Client: The target is the ribosome assembly RNA-binding protein YhbY from Spirochaetota, possibly only one domain of it: MKLSAYQKKYLKSLSHAMKANTQIGKEGLSESLIQKIDKDLSDHELLKIKALESADLEIKETASLLAEKLNCTVIKVIGRTIVLFRENPLNEKDTFTACGAYGSKNLLHKTEA
The starting binder is an antibody Fv, written as heavy-chain variable domain (HC), then light-chain variable domain (LC): VH: QVQLVQSGAEVKKPGSSVKVSCKASGGSISNGAVSWVRQAPGQGLEWMGWITLNVDLTNYAQKFQGRVIITADESSNTAYMELNSLKSEDTAVYYCAKAGYRRGRSGYLRDYVGLGIWGQGTMVTVSS VL: DIVLTQTPLSLPVSLGDQASISCRSSQSVDENSLYTYLHWYLQKPGQSPKLLIYKISNRLSGVPDRFSGSGSGTDFTLKISRVEAEDLGVYFCSQDVYLKPITFGAGTKLELK

Here is the predicted structure of the unmutated complex.
């Protein structure tokens, strides 16, 4: 699904105060790490990933690979930080409804000002 | 599914330029990279370059560096390839192509499968 | 730069024959890479290329099981167990690295005797 310029700007603003949910370390990007990121996107929709300096990766190319493999949007790439978004329509608008109170969110419904 | 429709055939003089368009439907041109591949008559496939809008990168094959410009316009959902300083050796069919994907183990995870989506091709003839 | 050498360049067959096409790479294909893969395409006369086999041996949906890919290192093979009229055309191997240059073989024309 394509995000509007307003929706991208909104998601960028939300990501500003986030701490990185996931790190890519010296072992680099692996299938198991991609699977973890897939689950985290389903649960939270918006993710901040940090590639540690020990990871020998080209950051923009890595972001592009993740976006295509995970069917998600790159919201922001700055320095060694990648912000990804994937809407999960199965999440309820109320964050309470997921199994576990801290699960998935429907972040885009809040862009309807 | 995503479909790619290219602009029509062109006849050009040596020294001129050509700009071929590639319009996406059924999906966004900005979702993944767009590659350009050409095929001279009776010859094989030759990769020219790609553009990806998701992180604003381009990359060109060394042979075409300095002569090729690959761009895209999200508002028209169209990618473009411009080849300058045309020679008779540039006579070819020019294709745009995008990465294909299969569903992975989860409903969201996808496996890259190479260039799975191709435009119909655009014949460019360079002759005096 | 990677060079892919296909043999034979022309492969005359009768319908029902087994066909075998070779692709040799100037550099080893790293089977463990998330990014580097060898693929096979078929181009029928007057048509765009179409992907058949990705990552050495995986058939794309809708590709008949008479097609099989195999190989490792620098040597790869596409086999057709019983050639049908719809299989005629030019076969290309390709080695790609995600968001890096893509290399194609010169092609093998599968044609009737």
């Amino acid at each position: 699904m394509k995000l509007s310029a307003y929706q991208k700007k909104y998601l960028k603003s939300l990501s500003h105060a986030m701490k990185a949910n996931t790190q890519i370390g010296k072992e680099g990007l692996s299938e198991s790490l991609i699977q973890k990121i897939d689950k985290d996107l389903s649960d939270h929709e918006l993710l901040k990933i940090k590639a540690l300096e020990s990871a020998d990766l080209e950051i923009k190319e890595t972001a592009s690979l993740l976006a295509e493999k995970l069917n998600c949007t790159v919201i922001k790439v700055i320095g060694r930080t990648i912000v990804l978004f994937r809407e999960n329509p199965l999440n309820e608008k109320d964050t309470f409804t997921a199994c576990g109170a801290y699960g998935s969110k429907n972040l885009l419904h809040k862009t309807e000002a | 599914q995503v479909q790619l429709v290219q602009s029509g055939a062109e006849v050009k003089k040596p020294g001129s330029s050509v700009k071929v368009s590639c319009k996406a439907s059924g999906g966004s041109i900005s979702n993944g990279a767009v590659s350009w591949v050409r095929q001279a008559p009776g010859q094989g496939l030759e990769w020219m370059g790609w553009i990806t809008l998701n992180v604003d990168l381009t990359n060109y094959a060394q042979k075409f560096q300095g002569r090729v410009i690959i761009t895209a316009d999200e508002s028209s959902n169209t990618a473009y390839m411009e080849l300058n300083s045309l020679k008779s050796e540039d006579t070819a069919v020019y294709y745009c192509a995008k990465a294909g994907y299969r569903r992975g183990r989860s409903g969201y995870l996808r496996d890259y499968v190479g260039l799975g989506i191709w435009g119909q091709g655009t014949m460019v003839t360079v002759s005096s | 730069d990677i060079v892919l050498t296909q043999t034979p360049l022309s492969l005359p067959v009768s319908l029902g024959d087994q066909a075998s096409i070779s692709c040799r790479s100037s550099q080893s294909v790293d089977e463990n890479s998330l990014y580097t893969y060898l693929h096979w395409y078929l181009q029928k006369p007057g048509q765009s290329p179409k992907l058949l086999i990705y990552k050495i041996s995986n058939r794309l949906s809708g590709v008949p099981d008479r097609f099989s890919g195999s190989g490792s290192g620098t040597d790869f093979t596409l086999k057709i167990s019983r050639v049908e009229a719809e299989d005629l055309g030019v076969y290309f191997c390709s080695q790609d690295v995600y968001l890096k240059p893509i290399t194609f073989g010169a092609g093998t024309k599968l044609e009737l005797k």
Where on the target does it sit?

Consultant: Mostly along the target helix that runs from Lys60 to Leu70 and the loop and strand that follow, Asn71 to Val74. A second helix contributes Glu31, Ile34 and Asp38, and a separate loop contributes Arg86 and Asn88. The surface mixes acidic, basic and greasy side chains. Residue numbers simply count along each chain as shown, not by an antibody numbering scheme. Every structure here is a model, and every verdict on binding is a computed prediction, not a measurement.

Client: Take the starting design as the parent sequence. What do HC Y108A, in CDR-H3, and LC K100I, in CDR-L3, do together?

Consultant: The pair underperforms the parent sequence in silico by a wide margin, so the parent stays as it is. In the parent, HC Tyr108 packs against target Arg86 and hydrogen-bonds to Asn88, while LC Lys100 forms a salt bridge with target Glu61. The variant has no pose reliable enough to read new contacts from. Isoleucine has no charge to pair with Glu61, which may be part of the loss, but the two substitutions can't be separated.

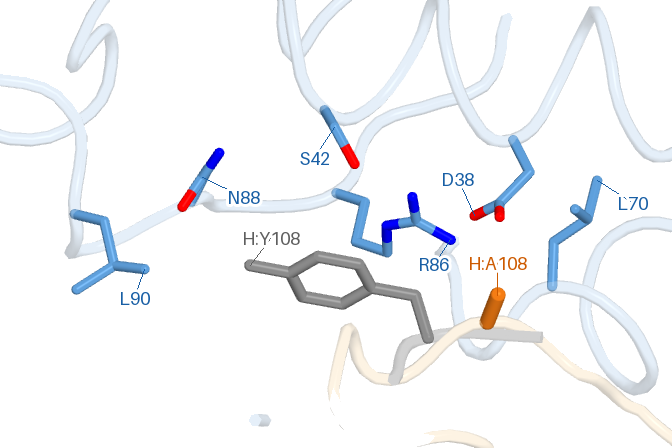
HC Y108A, laid onto the earlier design's pose, near target Arg86 and Asn88, with the old side chain gray, the new one orange and the target blue. These views use one predicted model apiece and draw its polar contacts as dashes; the text follows the consensus of the predictions, so the two can differ.

Client: Next, HC Y112F in CDR-H3 with LC Y37F in CDR-L1. Each removes a hydroxyl.

Consultant: Predicted affinity is higher, and both substitutions enter the parent sequence. HC Tyr112 has no lasting contact with the target, whereas HC Phe112 packs on target Leu65 and Glu68. LC residue 37 makes no steady contact before or after. A less polar ring plausibly suits Leu65 better, though the variant doesn't show how much each substitution contributes.

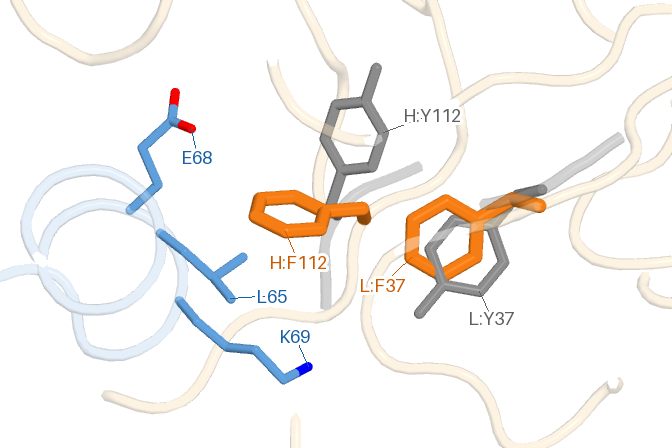
HC Y112F and LC Y37F, with target Leu65, Glu68 and Lys69 drawn.

Client: On that new parent, how do HC Y108T and LC Y98F fare? The second is in CDR-L3.

Consultant: They are expected to hurt, and the parent is unchanged. HC Thr108 still packs on target Arg86 and gains a hydrogen bond to Asp38, but the one to Asn88 is gone. LC Tyr98 hydrogen-bonds to the backbone of target Ser64 and Leu65 and to the side chains of Ser64 and Glu68, and packs on all three residues. LC Phe98 keeps only the packing on Leu65. Phenylalanine lacks the hydroxyl, so lost hydrogen bonding is a likely factor, alongside whatever the threonine costs.

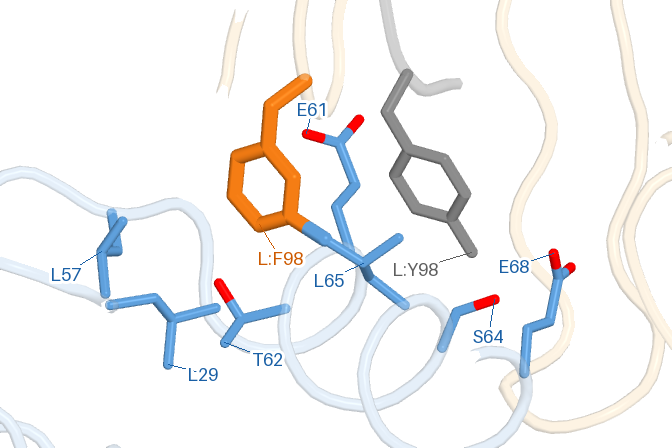
LC Y98F, with target Ser64, Leu65 and Glu68 among the residues drawn.

Client: And HC R110Y, in CDR-H3, combined with LC Y98V?

Consultant: That variant falls far below the parent sequence in predicted affinity and is set aside. The side chain of HC Arg110 hydrogen-bonds to the backbone of target Glu68 and packs on Glu68 and Asn71, while its own backbone bonds to Lys69. LC Tyr98 has the bonds just described. No dependable pose exists for the variant, so its contacts stay unknown. Valine has neither a ring nor a side-chain hydrogen-bonding group, a probable handicap at LC 98, but the arginine changes too.

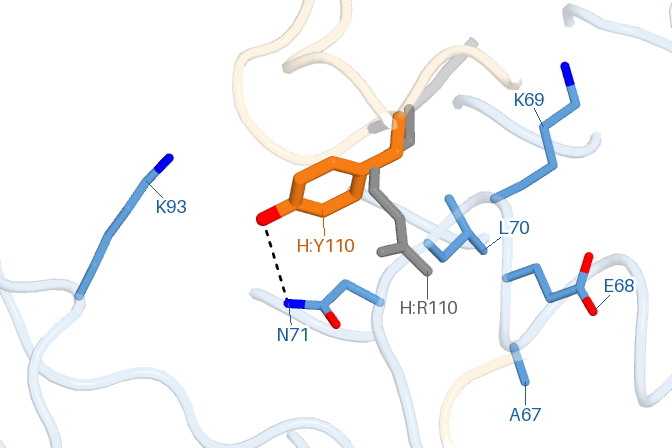
HC R110Y, with target Glu68, Lys69 and Asn71 among the residues drawn.

Client: What if LC Y98V comes with HC L109S, also in CDR-H3?

Consultant: Again the predicted loss is large, and the parent sequence stands. HC Leu109 packs on target Asp38 and Leu70, and LC Tyr98 holds its hydrogen bonds around Ser64, Leu65 and Glu68. The model doesn't place this variant with confidence either. Serine is small and polar, so it probably offers Leu70 little, yet the valine may account for much of the damage.

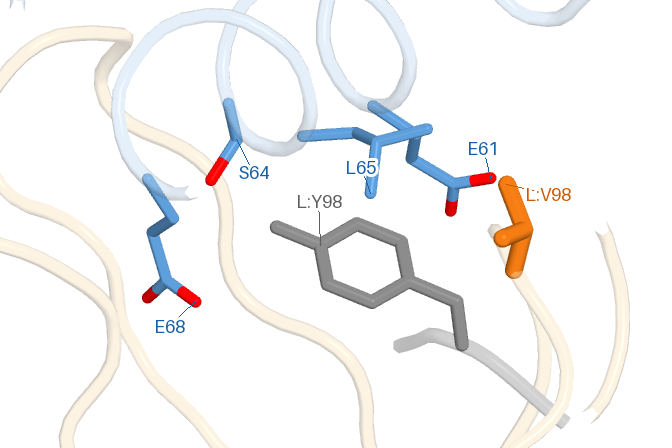
LC Y98V, with target Glu61, Ser64, Leu65 and Glu68 drawn.

Client: Consider two heavy-chain changes: V55Q in CDR-H2 and Y101N in CDR-H3.

Consultant: Together they are expected to hurt badly, and neither is kept. HC Val55 packs on target Lys60, Ser64 and Val74. HC Tyr101 both packs on target Glu68 and hydrogen-bonds to it. What replaces these contacts is unclear, because the variant's pose can't be trusted. A polar glutamine is a poorer match for Val74, and asparagine has no ring; either could matter, and nothing here isolates one.

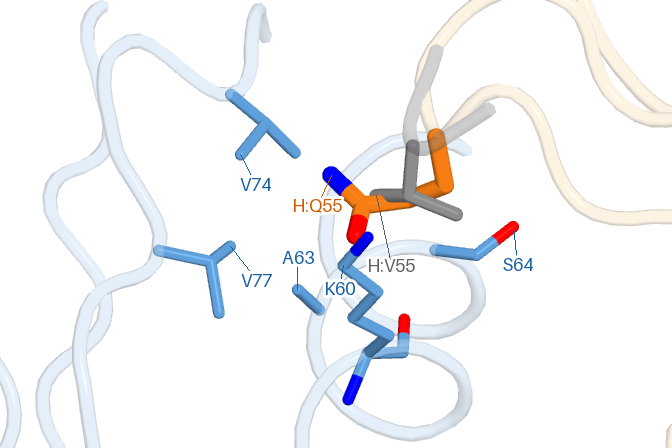
HC V55Q, laid onto the earlier design's pose, with target Lys60, Ser64 and Val74 among the residues drawn.

Client: HC L109V with LC Y98F, then. Both are modest changes in shape.

Consultant: The variant underperforms in silico, so the parent sequence doesn't change. HC Val109 still packs on target Asp38 but exchanges Leu70 for Lys69. LC Phe98 this time keeps its packing on Ser64, Leu65 and Glu68, yet every hydrogen bond of the tyrosine is gone. That fits the idea that the hydroxyl matters at LC 98, although the smaller valine may also contribute.

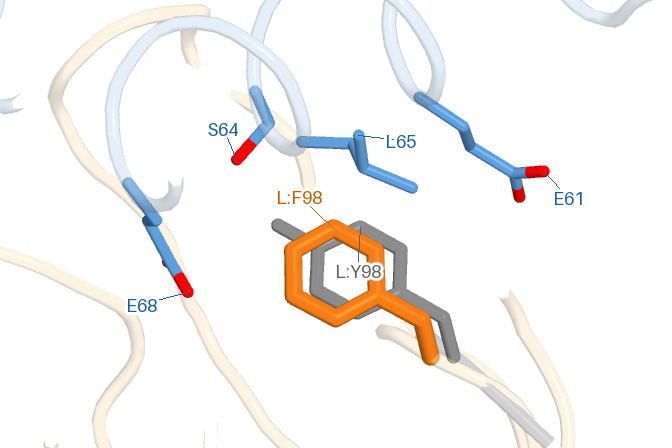
LC Y98F, with target Glu61, Ser64, Leu65 and Glu68 drawn.

Client: How about HC Y101V and LC K100D?

Consultant: Predicted affinity is much lower, and both are dropped. HC Tyr101 loses its ring and hydroxyl, the groups suited to packing on and hydrogen-bonding with target Glu68. LC Lys100 pairs with target Glu61 in the parent, and aspartate puts a negative charge where a positive one sits. Repulsion is a reasonable suspicion, but the model offers no firm pose to confirm it, and the two effects are mixed.

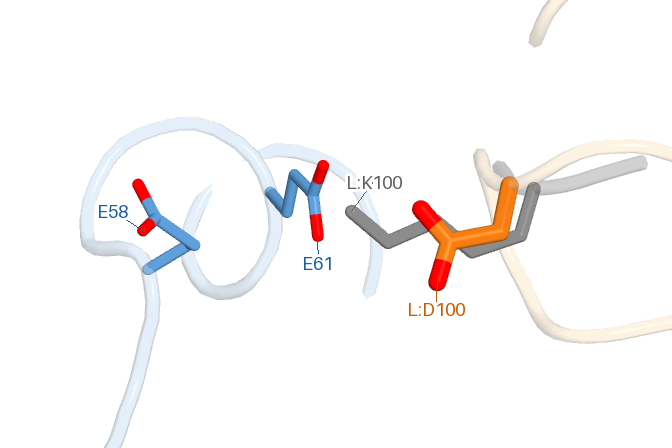
LC K100D, with target Glu58 and Glu61 drawn.

Client: Now a single substitution, HC N54Q in CDR-H2.

Consultant: It outperforms the parent sequence in silico and is carried forward. HC Asn54 only grazes target Ala67 and Val74. HC Gln54 hydrogen-bonds to the backbone of Cys72 and Val74 and packs on Val74. Elsewhere, HC Glu74 in the framework begins to pack on target Lys2. Glutamine keeps the amide on a longer side chain, which may be what lets it engage the strand. With nothing else changed, the predicted gain belongs to this substitution.

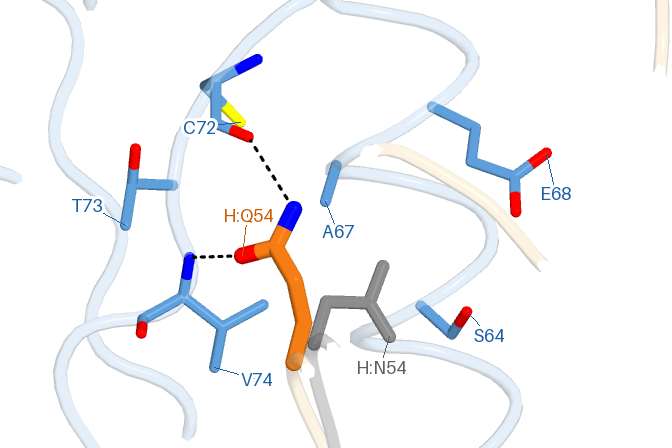
HC N54Q, with target Ala67, Cys72 and Val74 among the residues drawn.

Client: With Gln54 in place, what do HC N31Y, in CDR-H1, and HC F112H do?

Consultant: They are expected to hurt, so the parent sequence keeps Asn31 and Phe112. HC Asn31 has only slight contact with target Asn71; HC Tyr31 packs on target Met1 and hydrogen-bonds to its backbone. Meanwhile HC Phe112 packs on Leu65 and Glu68, and His112 holds nothing steadily. Histidine is more polar, a likely poor fit beside Leu65. The new contacts at Met1 evidently don't make up the difference in the prediction.

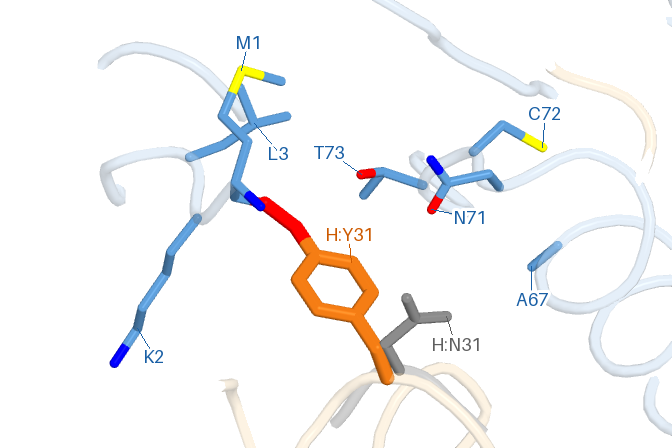
HC N31Y, with target Met1, Asn71 and Cys72 among the residues drawn.

Client: And HC Y101Q with HC D111M, both in CDR-H3?

Consultant: This variant ranks far below the parent sequence in predicted affinity, and the parent stays. HC Gln101 has no lasting contact in place of the tyrosine's packing and hydrogen bond at target Glu68. HC Asp111 forms a salt bridge with target Lys69; uncharged methionine can't, and merely brushes that lysine. Two further hydrogen bonds to Glu68 vanish, from the backbone of HC Ala33 and the side chain of HC Arg110. LC Lys100 gains a salt bridge with target Glu58, which isn't enough to compensate.

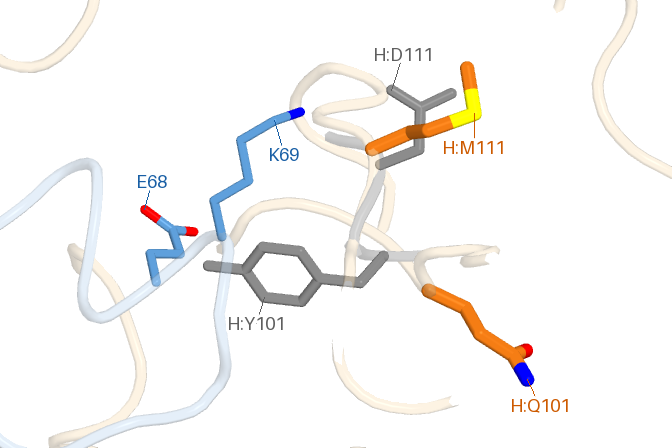
HC Y101Q and D111M, with target Glu68 and Lys69 drawn.

Client: Would HC G32K, in CDR-H1, change anything by itself?

Consultant: It underperforms the parent sequence in silico and isn't adopted. HC Gly32 scarcely meets target Glu68, while Lys32 packs on it. On charge alone that looks favorable, but other contacts go: HC Gln54 no longer packs on Val74, and the side chain of HC Arg110 loses its hydrogen bond to the Glu68 backbone. The likeliest reading is that the bulky lysine disturbs its neighbors more than it helps.

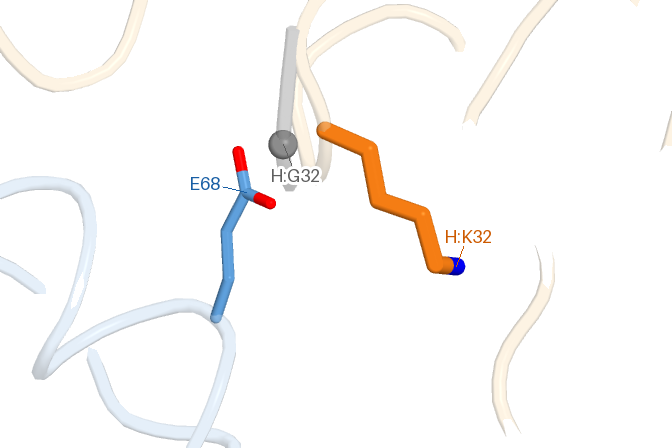
HC G32K, with target Glu68 drawn.

Client: Then HC T52N, in CDR-H2, with HC R110N?

Consultant: The predicted drop is large, and the parent sequence is retained. HC Asn52 gains a hydrogen bond to target Ser64, which Thr52 only skims. HC Asn110, however, has just loose contacts where Arg110 bonds to the Glu68 backbone, packs on Asn71 and bonds through its own backbone to Lys69. LC Leu34 also stops packing on target Ser30. The shorter, uncharged asparagine is a plausible culprit, though Asn52 can't be cleared.

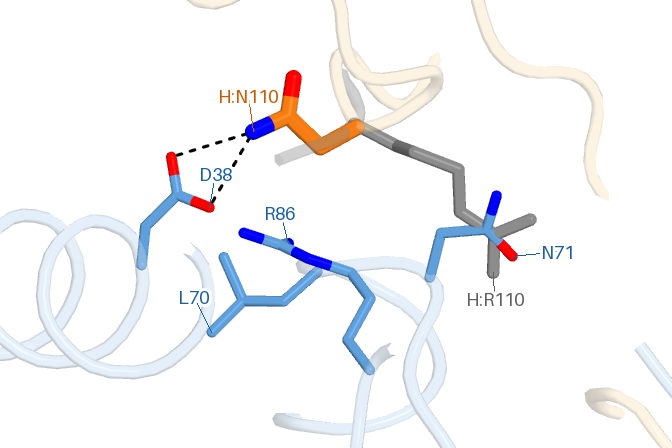
HC R110N, with the old binder laid onto the new pose and target Asp38, Leu70, Asn71 and Arg86 drawn.

Client: Two light-chain changes: L38F in CDR-L1 and P101T in CDR-L3.

Consultant: Predicted affinity is higher, and both join the parent sequence. Neither position has a steady target contact, before or after. Elsewhere, the backbone of HC Val55 gains a hydrogen bond to target Lys60, and the backbone of HC Ala33 loses one to Glu68. That exchange doesn't explain the improvement, and the variant doesn't show which substitution matters.

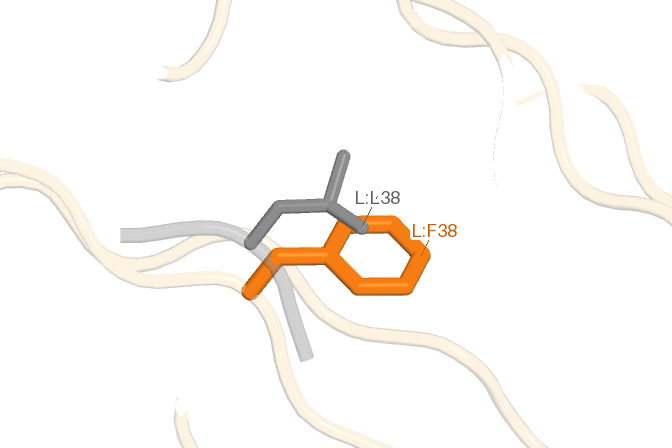
LC L38F, with no target residue close enough to be drawn.

Client: What about HC A99M, in CDR-H3, and LC L99I, in CDR-L3?

Consultant: The variant performs on a par with the parent sequence in silico, so the parent is kept. HC Met99 touches target Glu68 as lightly as Ala99 does, and LC Ile99 packs on Glu61 just as Leu99 does. Packing of HC Val55 on Ser64 and of LC Tyr98 on Glu61 is lost, with no clear predicted penalty. Swapping one greasy side chain for another probably preserves most of what these positions offer.

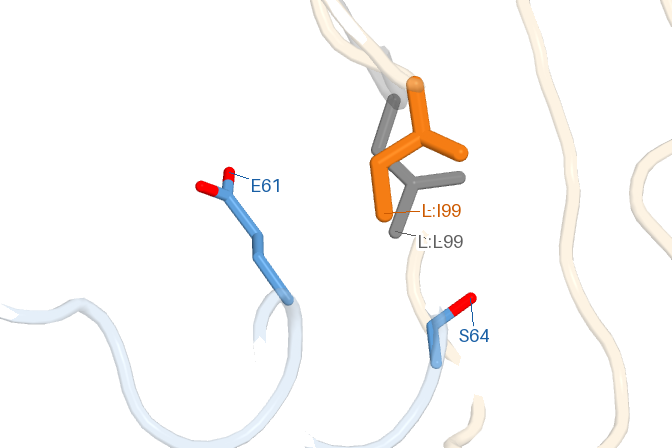
LC L99I, with target Glu61 and Ser64 drawn.

Client: LC T36S, in CDR-L1?

Consultant: No real difference is predicted, and the parent sequence keeps threonine. Neither residue makes a steady target contact, and both are small and carry a hydroxyl, so a neutral result is unsurprising.

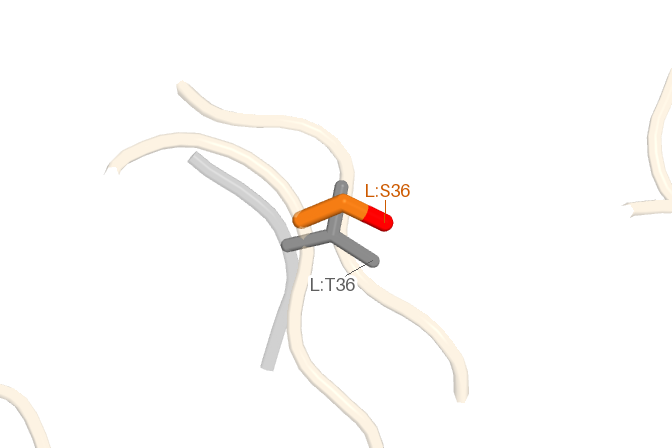
LC T36S, with no target residue close enough to be drawn.

Client: HC Q54M together with HC F112Y, which restores the starting tyrosine?

Consultant: They are expected to hurt, and the parent sequence holds. HC Met54 packs on target Ala67 and Val74 but loses glutamine's hydrogen bond to the Val74 backbone. HC Tyr112 gives up phenylalanine's packing on Leu65, Glu68 and Lys69. HC Leu57 gains packing on Glu61 and LC Tyr35 a hydrogen bond to Thr62, while LC Tyr98 stops packing on Glu61. Losing glutamine's amide and adding a polar hydroxyl at 112 both look unhelpful, in unknown proportion.

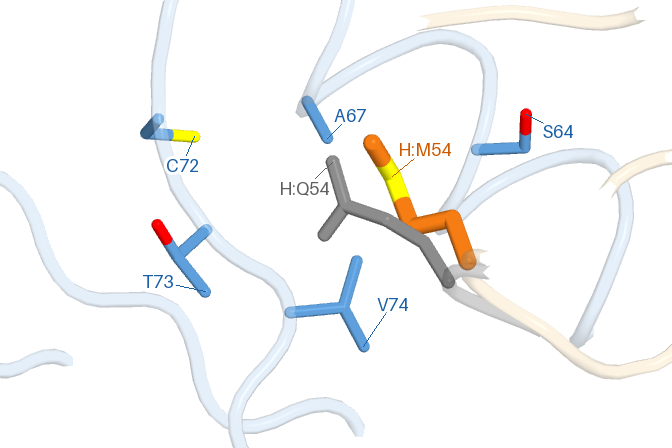
HC Q54M, with target Ala67, Cys72 and Val74 among the residues drawn.

Client: Which sequence comes out best overall?

Consultant: The parent sequence as it now stands, with HC N54Q and Y112F and LC Y37F, L38F and P101T. Its predicted affinity is far higher than the starting design's.
Final design, HC then LC: VH: QVQLVQSGAEVKKPGSSVKVSCKASGGSISNGAVSWVRQAPGQGLEWMGWITLQVDLTNYAQKFQGRVIITADESSNTAYMELNSLKSEDTAVYYCAKAGYRRGRSGYLRDFVGLGIWGQGTMVTVSS VL: DIVLTQTPLSLPVSLGDQASISCRSSQSVDENSLYTFFHWYLQKPGQSPKLLIYKISNRLSGVPDRFSGSGSGTDFTLKISRVEAEDLGVYFCSQDVYLKTITFGAGTKLELK

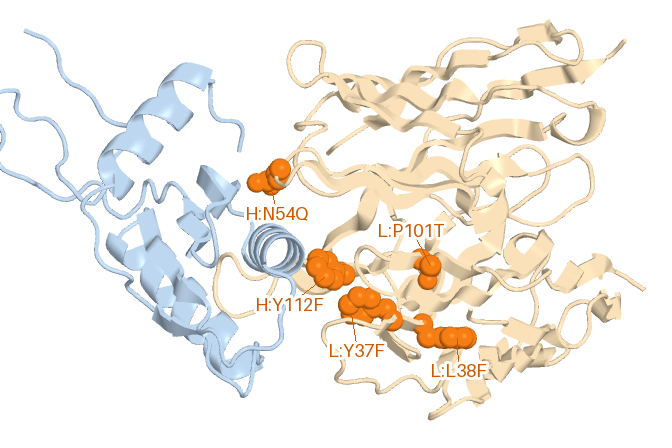
The whole final complex, with the target pale blue, the binder pale orange and the side chains that differ from the start shown as orange spheres.

Client: So what does this target want from a binder?

Consultant: The predictions favor a CDR-H3 that grips the end of the long helix. Position 101 wants tyrosine for Glu68; asparagine, valine and glutamine all accompany large predicted losses. Position 110 wants arginine, and 111 an acid to meet Lys69. Position 109 wants a greasy side chain, with leucine favored over valine or serine, and 108 an aromatic one beside Arg86. Position 112 favors phenylalanine over tyrosine or histidine near Leu65.

In CDR-H2, glutamine at 54 has the clearest support, since it is tested alone; it reaches the Val74 backbone. Valine suits 55. On the light chain, position 98 wants tyrosine, with both its ring and its hydroxyl, and 100 wants a positive charge facing Glu58 and Glu61. Position 99 accepts leucine or isoleucine.

What to avoid: an acid at LC 100, loss of charge at HC 110 or 111, and lysine at HC 32, which is predicted to hurt even by itself. Most of the other warnings come from paired substitutions, so they are leanings, not proofs. The benefit of the LC 38 and 101 changes remains unexplained. HC Leu57 and LC Leu34 also pack on the target, but no variant tests them.